An antibody Fv against a Paenibacillus LuxR-type regulator

The binder covers a largely helical surface, edged by loops, on a LuxR C-terminal-related transcriptional regulator from Paenibacillus. Exposed nonpolar side chains lie among acidic ones on this surface, so a partner must cover greasy patches while accommodating negative charge. Every structure and every statement about binding here comes from computation, not from experiment.

Target sequence: MTEPIHVLLVSDHDICLNELASFLRIQPDFIIHPANIGKEAKRLLLQEPLSVGVLGFELITPFYAGLEIAMELLAVKPIRLILLTSMDEREAILDAFTIGVLNIVDKASYKDIPNAIWEAHRNQISIHPSAAALLRQEVSRLRQAELQRMLTPSEKLVLDLLIQGYTRKQIAEALNVTLNSVKFHVRGLIKKIGGKSGREAVRRGKSRGYPYS

Starting Fv: VH: EVQLQESGPSLVKPSQTLSLTCSVTGDSANILDISWIRKFPGNKLEYMGYITKNGKTYYHPSLKSRISITRDTSKNQHYLQLSSVTTEDTATYYCANAYLPYWGEGTLVTVSA VL: DIVLTQSPATLSVTPGDSVSLSCRASQSLPFLLHWYQQKSHESPRLLIKYGYIRASGIPSRFSGSGSGTDFTLSINSVETEDFGMYFCQQQSSDTMTFGGGTKLEIK

A model of the two together, with the target as the first chain:
Amino acid sequence: MTEPIHVLLVSDHDICLNELASFLRIQPDFIIHPANIGKEAKRLLLQEPLSVGVLGFELITPFYAGLEIAMELLAVKPIRLILLTSMDEREAILDAFTIGVLNIVDKASYKDIPNAIWEAHRNQISIHPSAAALLRQEVSRLRQAELQRMLTPSEKLVLDLLIQGYTRKQIAEALNVTLNSVKFHVRGLIKKIGGKSGREAVRRGKSRGYPYS
Amino acid sequence: EVQLQESGPSLVKPSQTLSLTCSVTGDSANILDISWIRKFPGNKLEYMGYITKNGKTYYHPSLKSRISITRDTSKNQHYLQLSSVTTEDTATYYCANAYLPYWGEGTLVTVSA
Amino acid sequence: DIVLTQSPATLSVTPGDSVSLSCRASQSLPFLLHWYQQKSHESPRLLIKYGYIRASGIPSRFSGSGSGTDFTLSINSVETEDFGMYFCQQQSSDTMTFGGGTKLEIK
């Protein structure tokens, strides 16, 4: 027994709005509430039992930017938002997820929107392939930045050489320092990254996204 | 990473047309929306307008009768033209990505007889 | 036109002080305000996007808050490299405007 899914649909083009609405209405469980401006979308959000919102806007243009409308709607109440947009700007895509957009679908993949609506309505965690690579790259970058912030310059040099397969003797020679100095830096790495040995610290550094050089 | 660089004459006479070029290099340089902004003596910033990756333009109403923004996609260059300049158009001119974080270095243009 | 009024025009502080810079809009903005820093002889540098999102590479001592017509840039424990001009900028509808700036200077 399924209740209808009330879907807010916002787009800046009447033709695209009507075409997308007609496409979505093929799904018998969807009740589509179209709006072609943010003001109308906010009014519908307050008046109707909306479950999921689909925003068909460019994220980064000054006019009817999808990110700006998303922020406006989320300020009213926490609706599950899906953006249907171009994937042109990496930073804008990441900002959309930061402000609370649930999923982002490339315009060319609009036929995936019905499934994205179902997943959002059911609280299923899903990231459309359009955005998945960007998110994986950003997670790796953030972990790498965190590790690099934790380590001293000497510790970074020692870790990098350990990852490349250098022995502690070779590191001492390469950096023109004593073997005891290298051992001191390895102990510092273990303290900050964790593990019981330099080999274990290398493994943990790699799993946190420290770059291979 | 994207880099923007303004170029053009540093001195323009009143009543002439100021012409500047923004050269864009780096990843995704050919799909950027580009804005032009100027900074007057006294640190006041004025947004002038933009051109999208699709060639659509917006001009600030105060400049609309004098401004033209164009692009050459084969060269990844964007052009600003401001006609009928006066000494009040003396400013540092910047191009920038419309979704900011990338600003050019700026170029000072002095309008003087 | 949306007017952005920044206050104070000049703020003199000692390194280590915590400060707040104000930007007021002539009409309500839906989180469409950005903050920039400009040091002498440099291009503007984006600090805060959409009122509260720190731009990439910006130290955590910078934060943004506010909504509607009142926005604040806060600098917790000012460092010597923070001195310079600070601008707010709005991007609402089909317009962009900048505030007049706040100069942060050493006392």
């Amino acid at each position: 027994m399924t209740e209808p899914i009330h879907v807010l649909l916002v787009s800046d083009h009447d033709i695209c709005l009507n075409e997308l609405a007609s496409f979505l209405r093929i799904q018998p469980d969807f009740i589509i509430h179209p709006a072609n401006i943010g003001k109308e979308a906010k009014r519908l959000l307050l008046q109707e039992p909306l479950s999921v919102g689909v925003l068909g806007f460019e994220l980064i243009t000054p006019f009817y930017a999808g990110l700006e409308i998303a922020m406006e709607l989320l300020a009213v109440k926490p609706i599950r938002l899906i953006l249907l947009t171009s994937m042109d700007e990496r930073e804008a895509i990441l900002d959309a997820f930061t402000i609370g957009v649930l999923n982002i679908v490339d315009k060319a993949s609009y036929k995936d929107i019905p499934n994205a609506i179902w997943e959002a309505h059911r609280n299923q965690i899903s990231i459309h392939p359009s955005a998945a690579a960007l998110l994986r790259q950003e997670v790796s970058r953030l972990r790498q930045a965190e590790l690099q912030r934790m380590l001293t310059p000497s510790e970074k040099l020692v870790l990098d050489l350990l990852i490349q397969g250098y022995t502690r003797k070779q590191i001492a020679e390469a950096l023109n320092v004593t073997l005891n100095s290298v051992k001191f830096h390895v102990r510092g790495l273990i303290k900050k990254i964790g593990g019981k040995s330099g080999r274990e610290a290398v493994r943990r550094g790699k799993s946190r996204g420290y770059p291979y050089s | 990473e994207v880099q923007l660089q303004e170029s053009g004459p540093s001195l323009v006479k009143p009543s002439q047309t100021l012409s500047l070029t923004c050269s864009v290099t780096g990843d995704s340089a050919n799909i950027l929306d580009i804005s032009w902004i100027r900074k007057f003596p006294g640190n006041k910033l004025e947004y002038m307008g933009y051109i999208t990756k699709n060639g659509k333009t917006y001009y600030h109403p105060s400049l609309k009768s004098r401004i033209s923004i164009t692009r050459d996609t084969s060269k990844n260059q964007h052009y600003l033209q401001l006609s009928s300049v006066t000494t009040e158009d003396t400013a540092t001119y910047y191009c920038a990505n419309a979704y900011l974080p990338y600003w050019g270095e700026g170029t000072l243009v002095t309008v003087s007889a | 036109d949306i007017v952005l009024t920044q206050s104070p025009a000049t703020l003199s502080v000692t390194p280590g002080d915590s400060v707040s810079l104000s930007c007021r809009a002539s009409q309500s903005l839906p989180f469409l305000l950005h903050w920039y820093q400009q040091k002498s002889h440099e291009s503007p540098r984006l600090l805060i996007k959409y009122g509260y999102i720190r731009a990439s590479g910006i130290p955590s001592r910078f934060s943004g808050s506010g909504s509607g017509t009142d926005f604040t840039l806060s600098i917790n424990s000012v460092e010597t490299e923070d001195f310079g001009m600070y601008f707010c900028q709005q991007q609402s509808s089909d317009t962009m405007t900048f505030g007049g700036g706040t100069k942060l200077e050493i006392k």

Residues are numbered sequentially along each chain, not by an antibody scheme. Binder residues are marked heavy or light, and all others belong to the target.

In the starting model, heavy Y50 and Y58 and light D94 and M96 gather around the P62–F63 loop, while heavy I31 and K53 meet D88. Light F31, L32 and Y50 lie along the helix bearing L67, E68 and M71. Heavy Y99 and light K49 and I53 face the helix running from E91 to T98. Each trial alters the incumbent, the best design so far, and is judged against it.

Trial 1. Heavy Y99→G / light Y52→M is predicted to weaken binding greatly. In the incumbent, heavy Y99 of CDR-H3 rests against L67, E91 and A92 and hydrogen-bonds to D95, whereas light Y52 only grazes I99. The variant cannot be placed reliably on the target. Glycine removes a whole side chain and loosens the backbone, making it the likelier cause, though the replacements are not separated. The starting design stays.

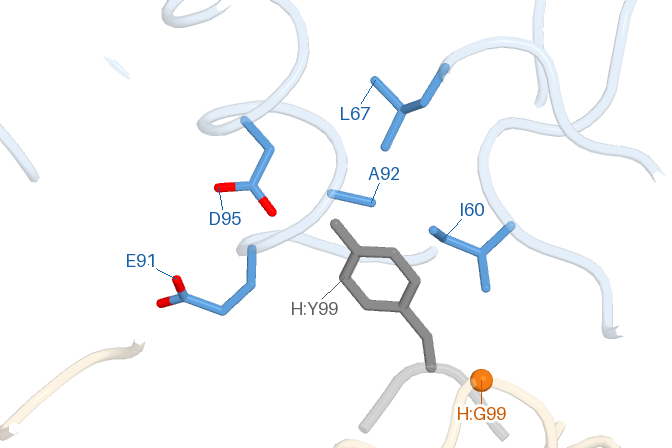
Heavy Y99→G near L67, E91, A92 and D95, with the old side chain gray, the new one orange and target residues blue, as in all close-ups. In every panel, a dashed line is a polar contact in that particular model; the text counts only contacts that most of the models share.

Trial 2. Light L32→F / light M96→T leaves predicted affinity about level. Phenylalanine in CDR-L1 keeps the leucine's contact with E68 and also reaches Y64, but the short threonine in CDR-L3 gives up the methionine's hold on P62. A gain may offset a loss, or both may matter little. Neither is kept.

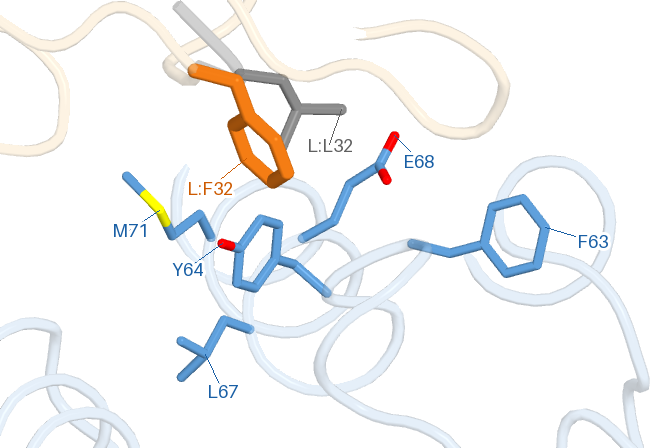
Light L32→F beside Y64, L67, E68 and M71.

Trial 3. With light L29→V / light L32→M, the modelled interaction gets stronger. Light position 29 makes no lasting target contact as either residue, and methionine lies against E68 just as leucine did, so the contacts do not explain the gain. A flexible, unbranched chain may fit better beside the glutamate, or valine may subtly reseat CDR-L1. Both replacements enter the new incumbent.

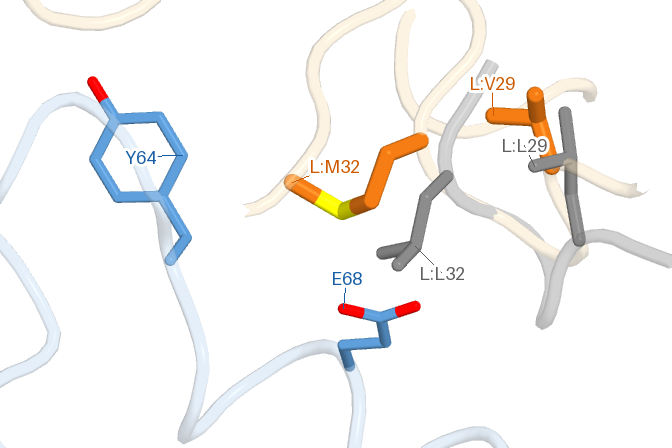
Light L29→V / light L32→M, shown with Y64 and E68.

Trial 4. Predicted affinity falls steeply with heavy Y50→F / light Y50→N. The heavy tyrosine, in CDR-H2, sits against P62, and the light one, in CDR-L2, covers M71 and D95. No dependable bound arrangement emerges for the variant. Phenylalanine sheds only a hydroxyl, while asparagine trades a broad ring for a small polar amide next to methionine, which suggests that the light replacement costs more. The incumbent stands.

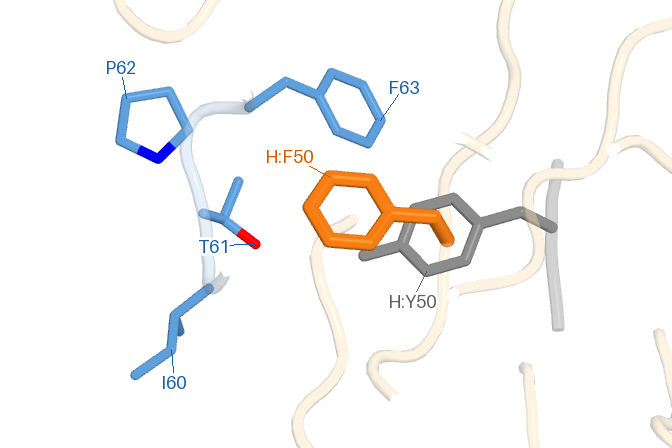
Heavy Y50→F next to I60, T61, P62 and F63.

Trial 5. Light S92→D, a single replacement, is predicted to weaken binding. The CDR-L3 serine only brushes F63, but aspartate brings a negative charge close to E68, and the hydrogen bond from neighbouring light Q91 to the P62 backbone disappears. Repulsion between the carboxylates, with some disturbance of the loop, is a reasonable reading. Serine is retained.

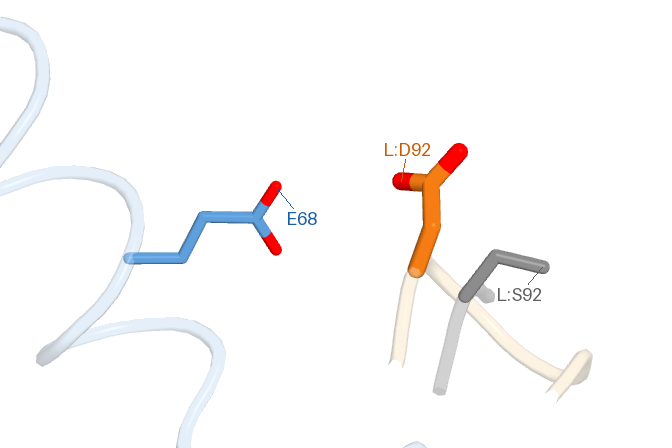
Light S92→D and the target's E68.

Trial 6. Light D94→Y makes no appreciable difference to predicted affinity. The aspartate is marginally in touch with F63, and the tyrosine finds no stable partner. Heavy I31 gains contact with D88, while light I53 leaves T98 and light Q91 loses its bond to P62. An added ring seems to offer little unless it settles against something, and it is not adopted.

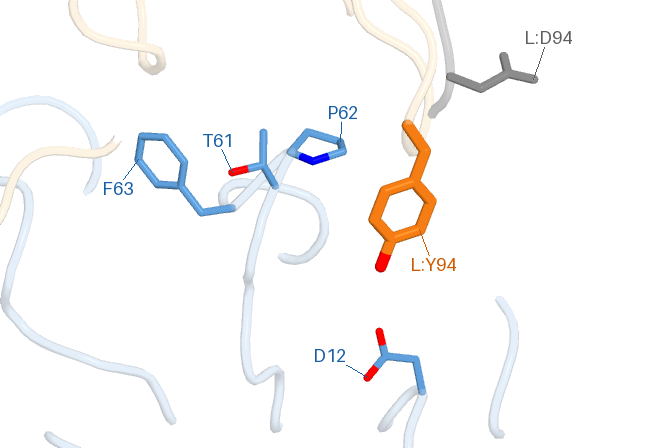
Light D94→Y in the vicinity of T61, P62 and F63.

Trial 7. After light F31→Y / light Y50→L, the modelled interaction is about as strong as before. Light F31 spans M71, E72 and A75, whereas tyrosine retains only M71. Leucine at light position 50 likewise keeps M71 but lets go of D95. New contacts elsewhere may compensate: heavy I31 with D88, heavy Y99 with I60, and light D94 with F63. Leucine's tolerance, unlike the asparagine of trial 4, suggests that nonpolar cover for M71 matters more than aromaticity. The incumbent is unchanged.

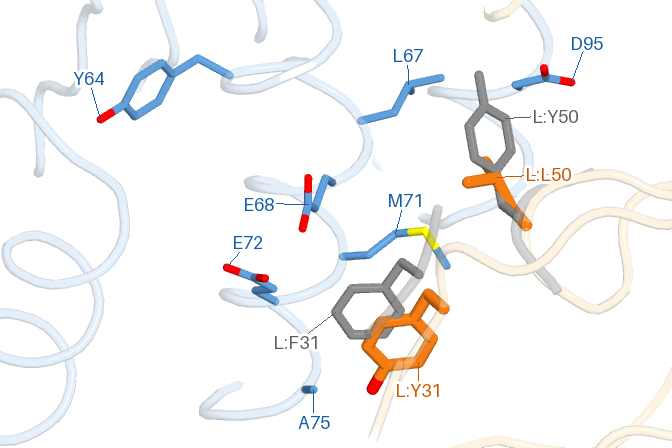
Light F31→Y / light Y50→L facing L67, M71, E72, A75 and D95.

Trial 8. Heavy Y99→T / light Q91→T holds predicted affinity roughly steady. The heavy threonine still touches Y64 but forfeits the tyrosine's backbone hydrogen bond to it, the contacts with E91 and A92, and the hydrogen bond to D95. The light threonine exchanges glutamine's bond to the P62 backbone for contact with F63, which light M96 now also meets. Better cover of F63 may repay the losses, so heavy Y99 is not indispensable in every setting. The pair is not carried forward.

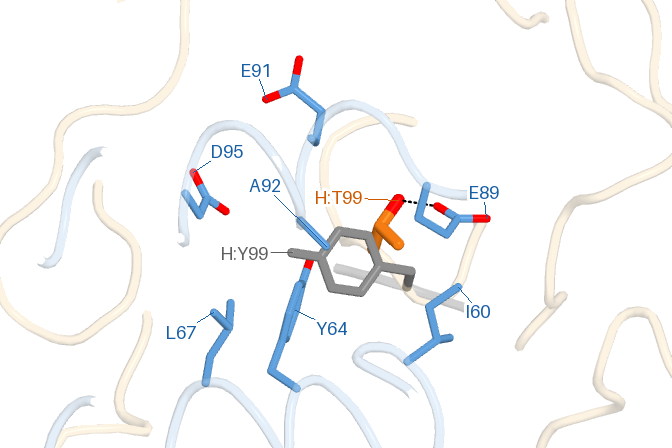
Heavy Y99→T among Y64, E91, A92 and D95.

Trial 9. The modelled interaction gets weaker with light S92→P / light D94→F. Both original residues skim F63. Proline makes no persistent contact, while phenylalanine settles against P62. Light Q91 shifts its hydrogen bond from the P62 backbone to Y64, and heavy K53 gains contact with D88. Since a ring at light position 94 was neutral in trial 6, proline's constraint on CDR-L3 is the more plausible culprit. Both are discarded.

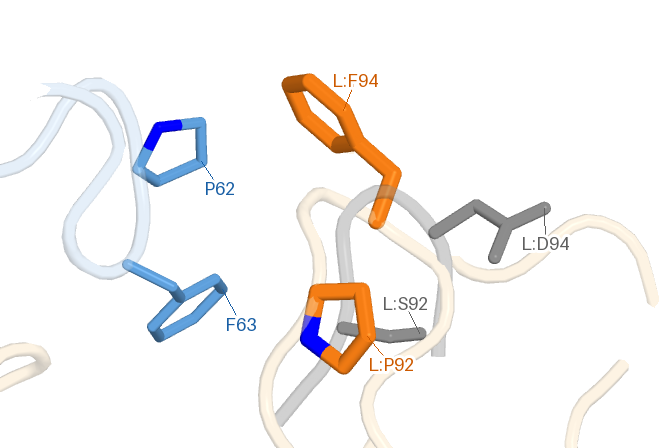
Light S92→P / light D94→F beside P62 and F63.

Trial 10. Light F31→I / light Y50→E sends predicted affinity sharply down. Both rings cover M71 in the incumbent, with light F31 extending to E72 and A75 and light Y50 to D95. The variant has no trustworthy pose. Glutamate would put a carboxylate beside both a nonpolar methionine and the acidic D95, and isoleucine may cover less of the helix. The rings stay.

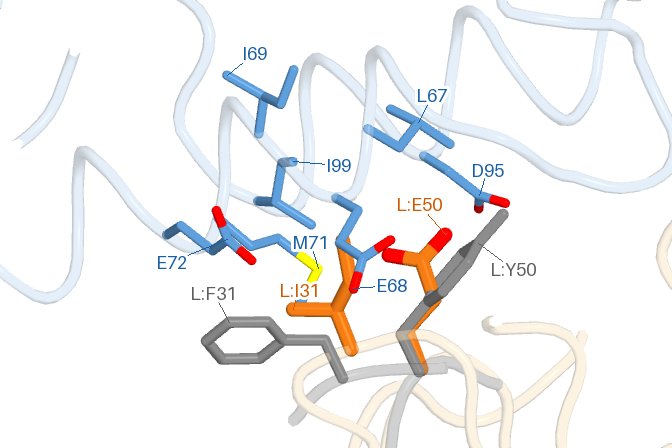
Light F31→I / light Y50→E, laid onto the incumbent's pose, near L67, M71, E72 and D95.

Trial 11. Heavy Y99→F / light I53→V is predicted to weaken binding. Without the hydroxyl, the heavy residue cannot hydrogen-bond to D95, and its ring lies against F63 and Y64, away from E91 and A92. The shorter valine in CDR-L2 hardly reaches T98, which isoleucine contacts properly. Both replacements loosen the grip on the same helix. As trial 8 lost the D95 bond without net cost, that bond alone may not account for the decline. Neither is adopted.

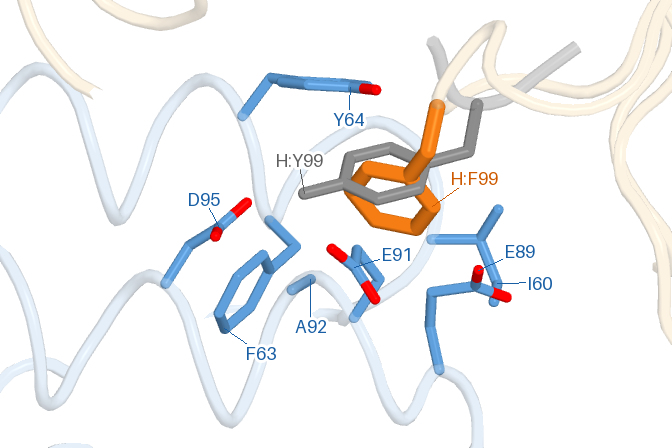
Heavy Y99→F with F63, Y64, E91, A92 and D95.

Trial 12. A large fall in predicted affinity follows light S92→M / light S93→M. The serines lie at the fringe of F63, and with methionines the model no longer settles on a bound position. Long side chains may crowd CDR-L3 against the target. Together with trials 5 and 9, this hints that light position 92 prefers a small, neutral residue that leaves the backbone free. The incumbent remains.

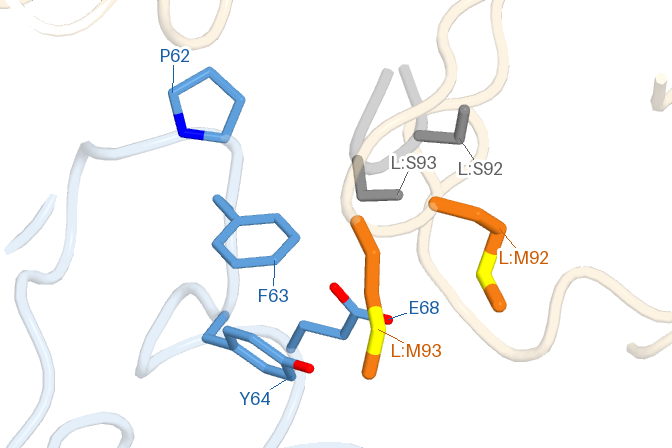
Light S92→M / light S93→M near P62, F63, Y64 and E68.

Trial 13. Predicted affinity rises with light P30→S / light S93→R. The CDR-L1 proline scarcely meets E68, whereas serine lies against E68 and E72 and hydrogen-bonds to E72, supplying a donor that proline lacks. Arginine, like the serine before it, only grazes F63, though its charge suits the acidic surroundings. Light D94 also closes on F63. The new hydrogen bond is the most visible explanation, but credit cannot be divided. This variant becomes the incumbent.

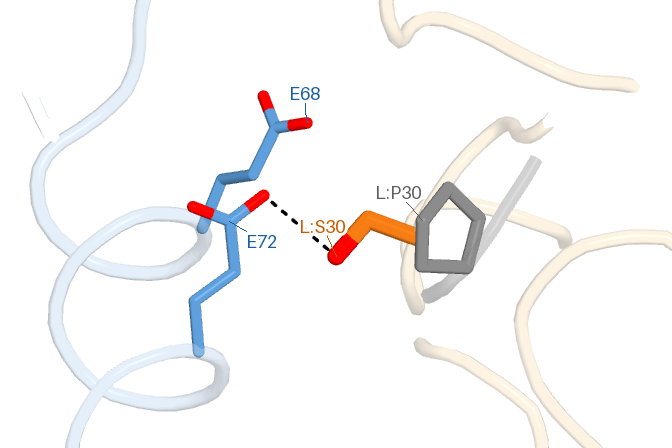
Light P30→S alongside E68 and E72.

Trial 14. With heavy Y99→D / light Y52→F, the modelled interaction gets much weaker. Heavy Y99 here contacts I60, E89, E91 and A92 and hydrogen-bonds to D95. Aspartate keeps only I60 and places its charge near E89. Light position 52 changes little, losing a faint touch on M71 while still brushing I99, and light Y50 loses contact with D95. An acid in this acidic hollow probably does most of the harm, given that neutral threonine was tolerated in trial 8. The pair is dropped.

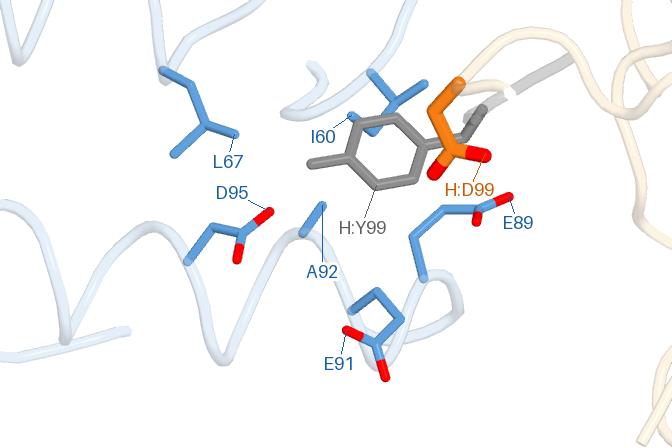
Heavy Y99→D amid I60, E89, E91, A92 and D95.

Trial 15. Light Y50→K / light S92→Y is predicted to weaken binding severely. In the incumbent, light Y50 lies across L67, M71 and D95, and light S92 now hydrogen-bonds to E68. The variant's placement is too uncertain to yield contacts. Lysine might pair with D95 but would bring charge onto the nonpolar L67 and M71, while tyrosine adds bulk where serine fits. Either could suffice, and neither is kept.

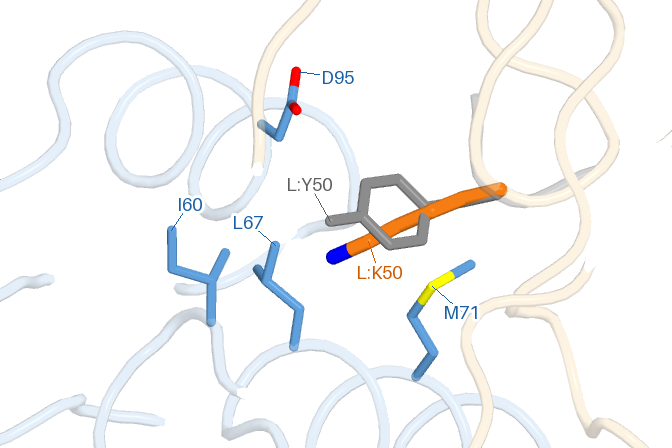
Light Y50→K, laid onto the incumbent's pose, with I60, L67, M71 and D95.

Trial 16. Heavy Y50→F / light Y50→Q lowers predicted affinity by a wide margin. The tyrosines again start against P62 and the L67–M71–D95 patch respectively, and again no credible complex results. Glutamine's extra length over asparagine brings no rescue, consistent with a need for nonpolar surface at light position 50. Heavy Y50→F appears only alongside these amides, so its own effect is unknown. The incumbent holds.

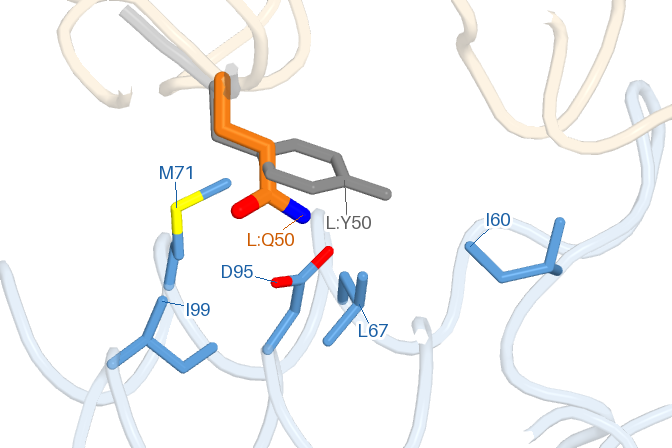
Light Y50→Q facing L67, M71, D95 and I99.

Trial 17. Light S56→E is predicted to strengthen binding. The CDR-L2 serine hydrogen-bonds to R141, and the longer, charged glutamate forms salt bridges with both R141 and R149. These apparently outweigh its proximity to E138 and the loss of the salt bridge between heavy K53 and D88. Because the replacement is made alone, the gain can be assigned to it, and it is kept.

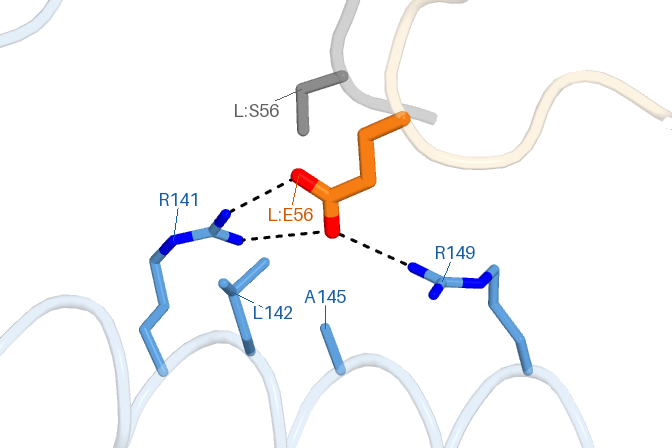
Light S56→E with R141, L142, A145 and R149.

The best design overall carries light L29→V / P30→S / L32→M / S56→E / S93→R and an unaltered heavy chain. Its predicted affinity is far above that of the start, although the interface is modelled with only moderate confidence. In this model, light R93 forms a salt bridge with E68, and heavy K53 forms one with E89.

Final Fv: VH: EVQLQESGPSLVKPSQTLSLTCSVTGDSANILDISWIRKFPGNKLEYMGYITKNGKTYYHPSLKSRISITRDTSKNQHYLQLSSVTTEDTATYYCANAYLPYWGEGTLVTVSA VL: DIVLTQSPATLSVTPGDSVSLSCRASQSVSFMLHWYQQKSHESPRLLIKYGYIRAEGIPSRFSGSGSGTDFTLSINSVETEDFGMYFCQQQSRDTMTFGGGTKLEIK

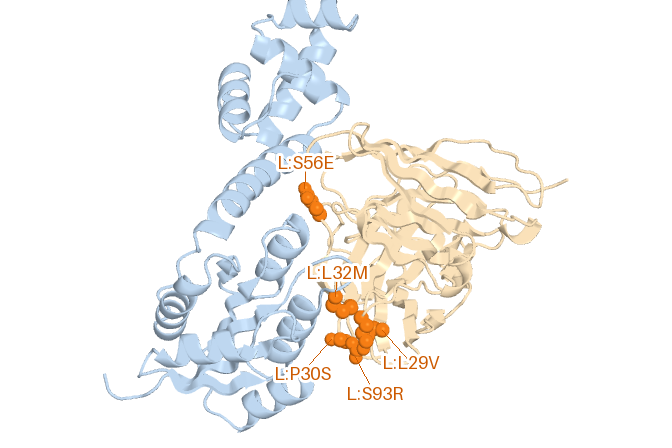
The whole final complex, with the target pale blue, the binder pale orange and the side chains that differ from the start as orange spheres.

The predictions favor a binder that covers this target's nonpolar patches and matches its charges locally. Around L67 and M71, they favor an aromatic at light position 31 and a sizeable hydrophobic side chain, tyrosine or leucine, at light position 50. The helix bearing D95 and T98 is served by heavy Y99, light K49 and light I53, and the P62–F63 loop by heavy Y50 and CDR-L3. Near E68 and E72, the favored combination is a small hydrogen-bond donor at light position 30, methionine at 32, serine at 92 and arginine at 93, although these replacements arrived in pairs. An acid suits light position 56, where R141 and R149 can receive it. The predictions disfavor acids facing E68, E89 or D95, polar or charged replacements at light position 50, bulk or proline at light position 92, and glycine at heavy position 99.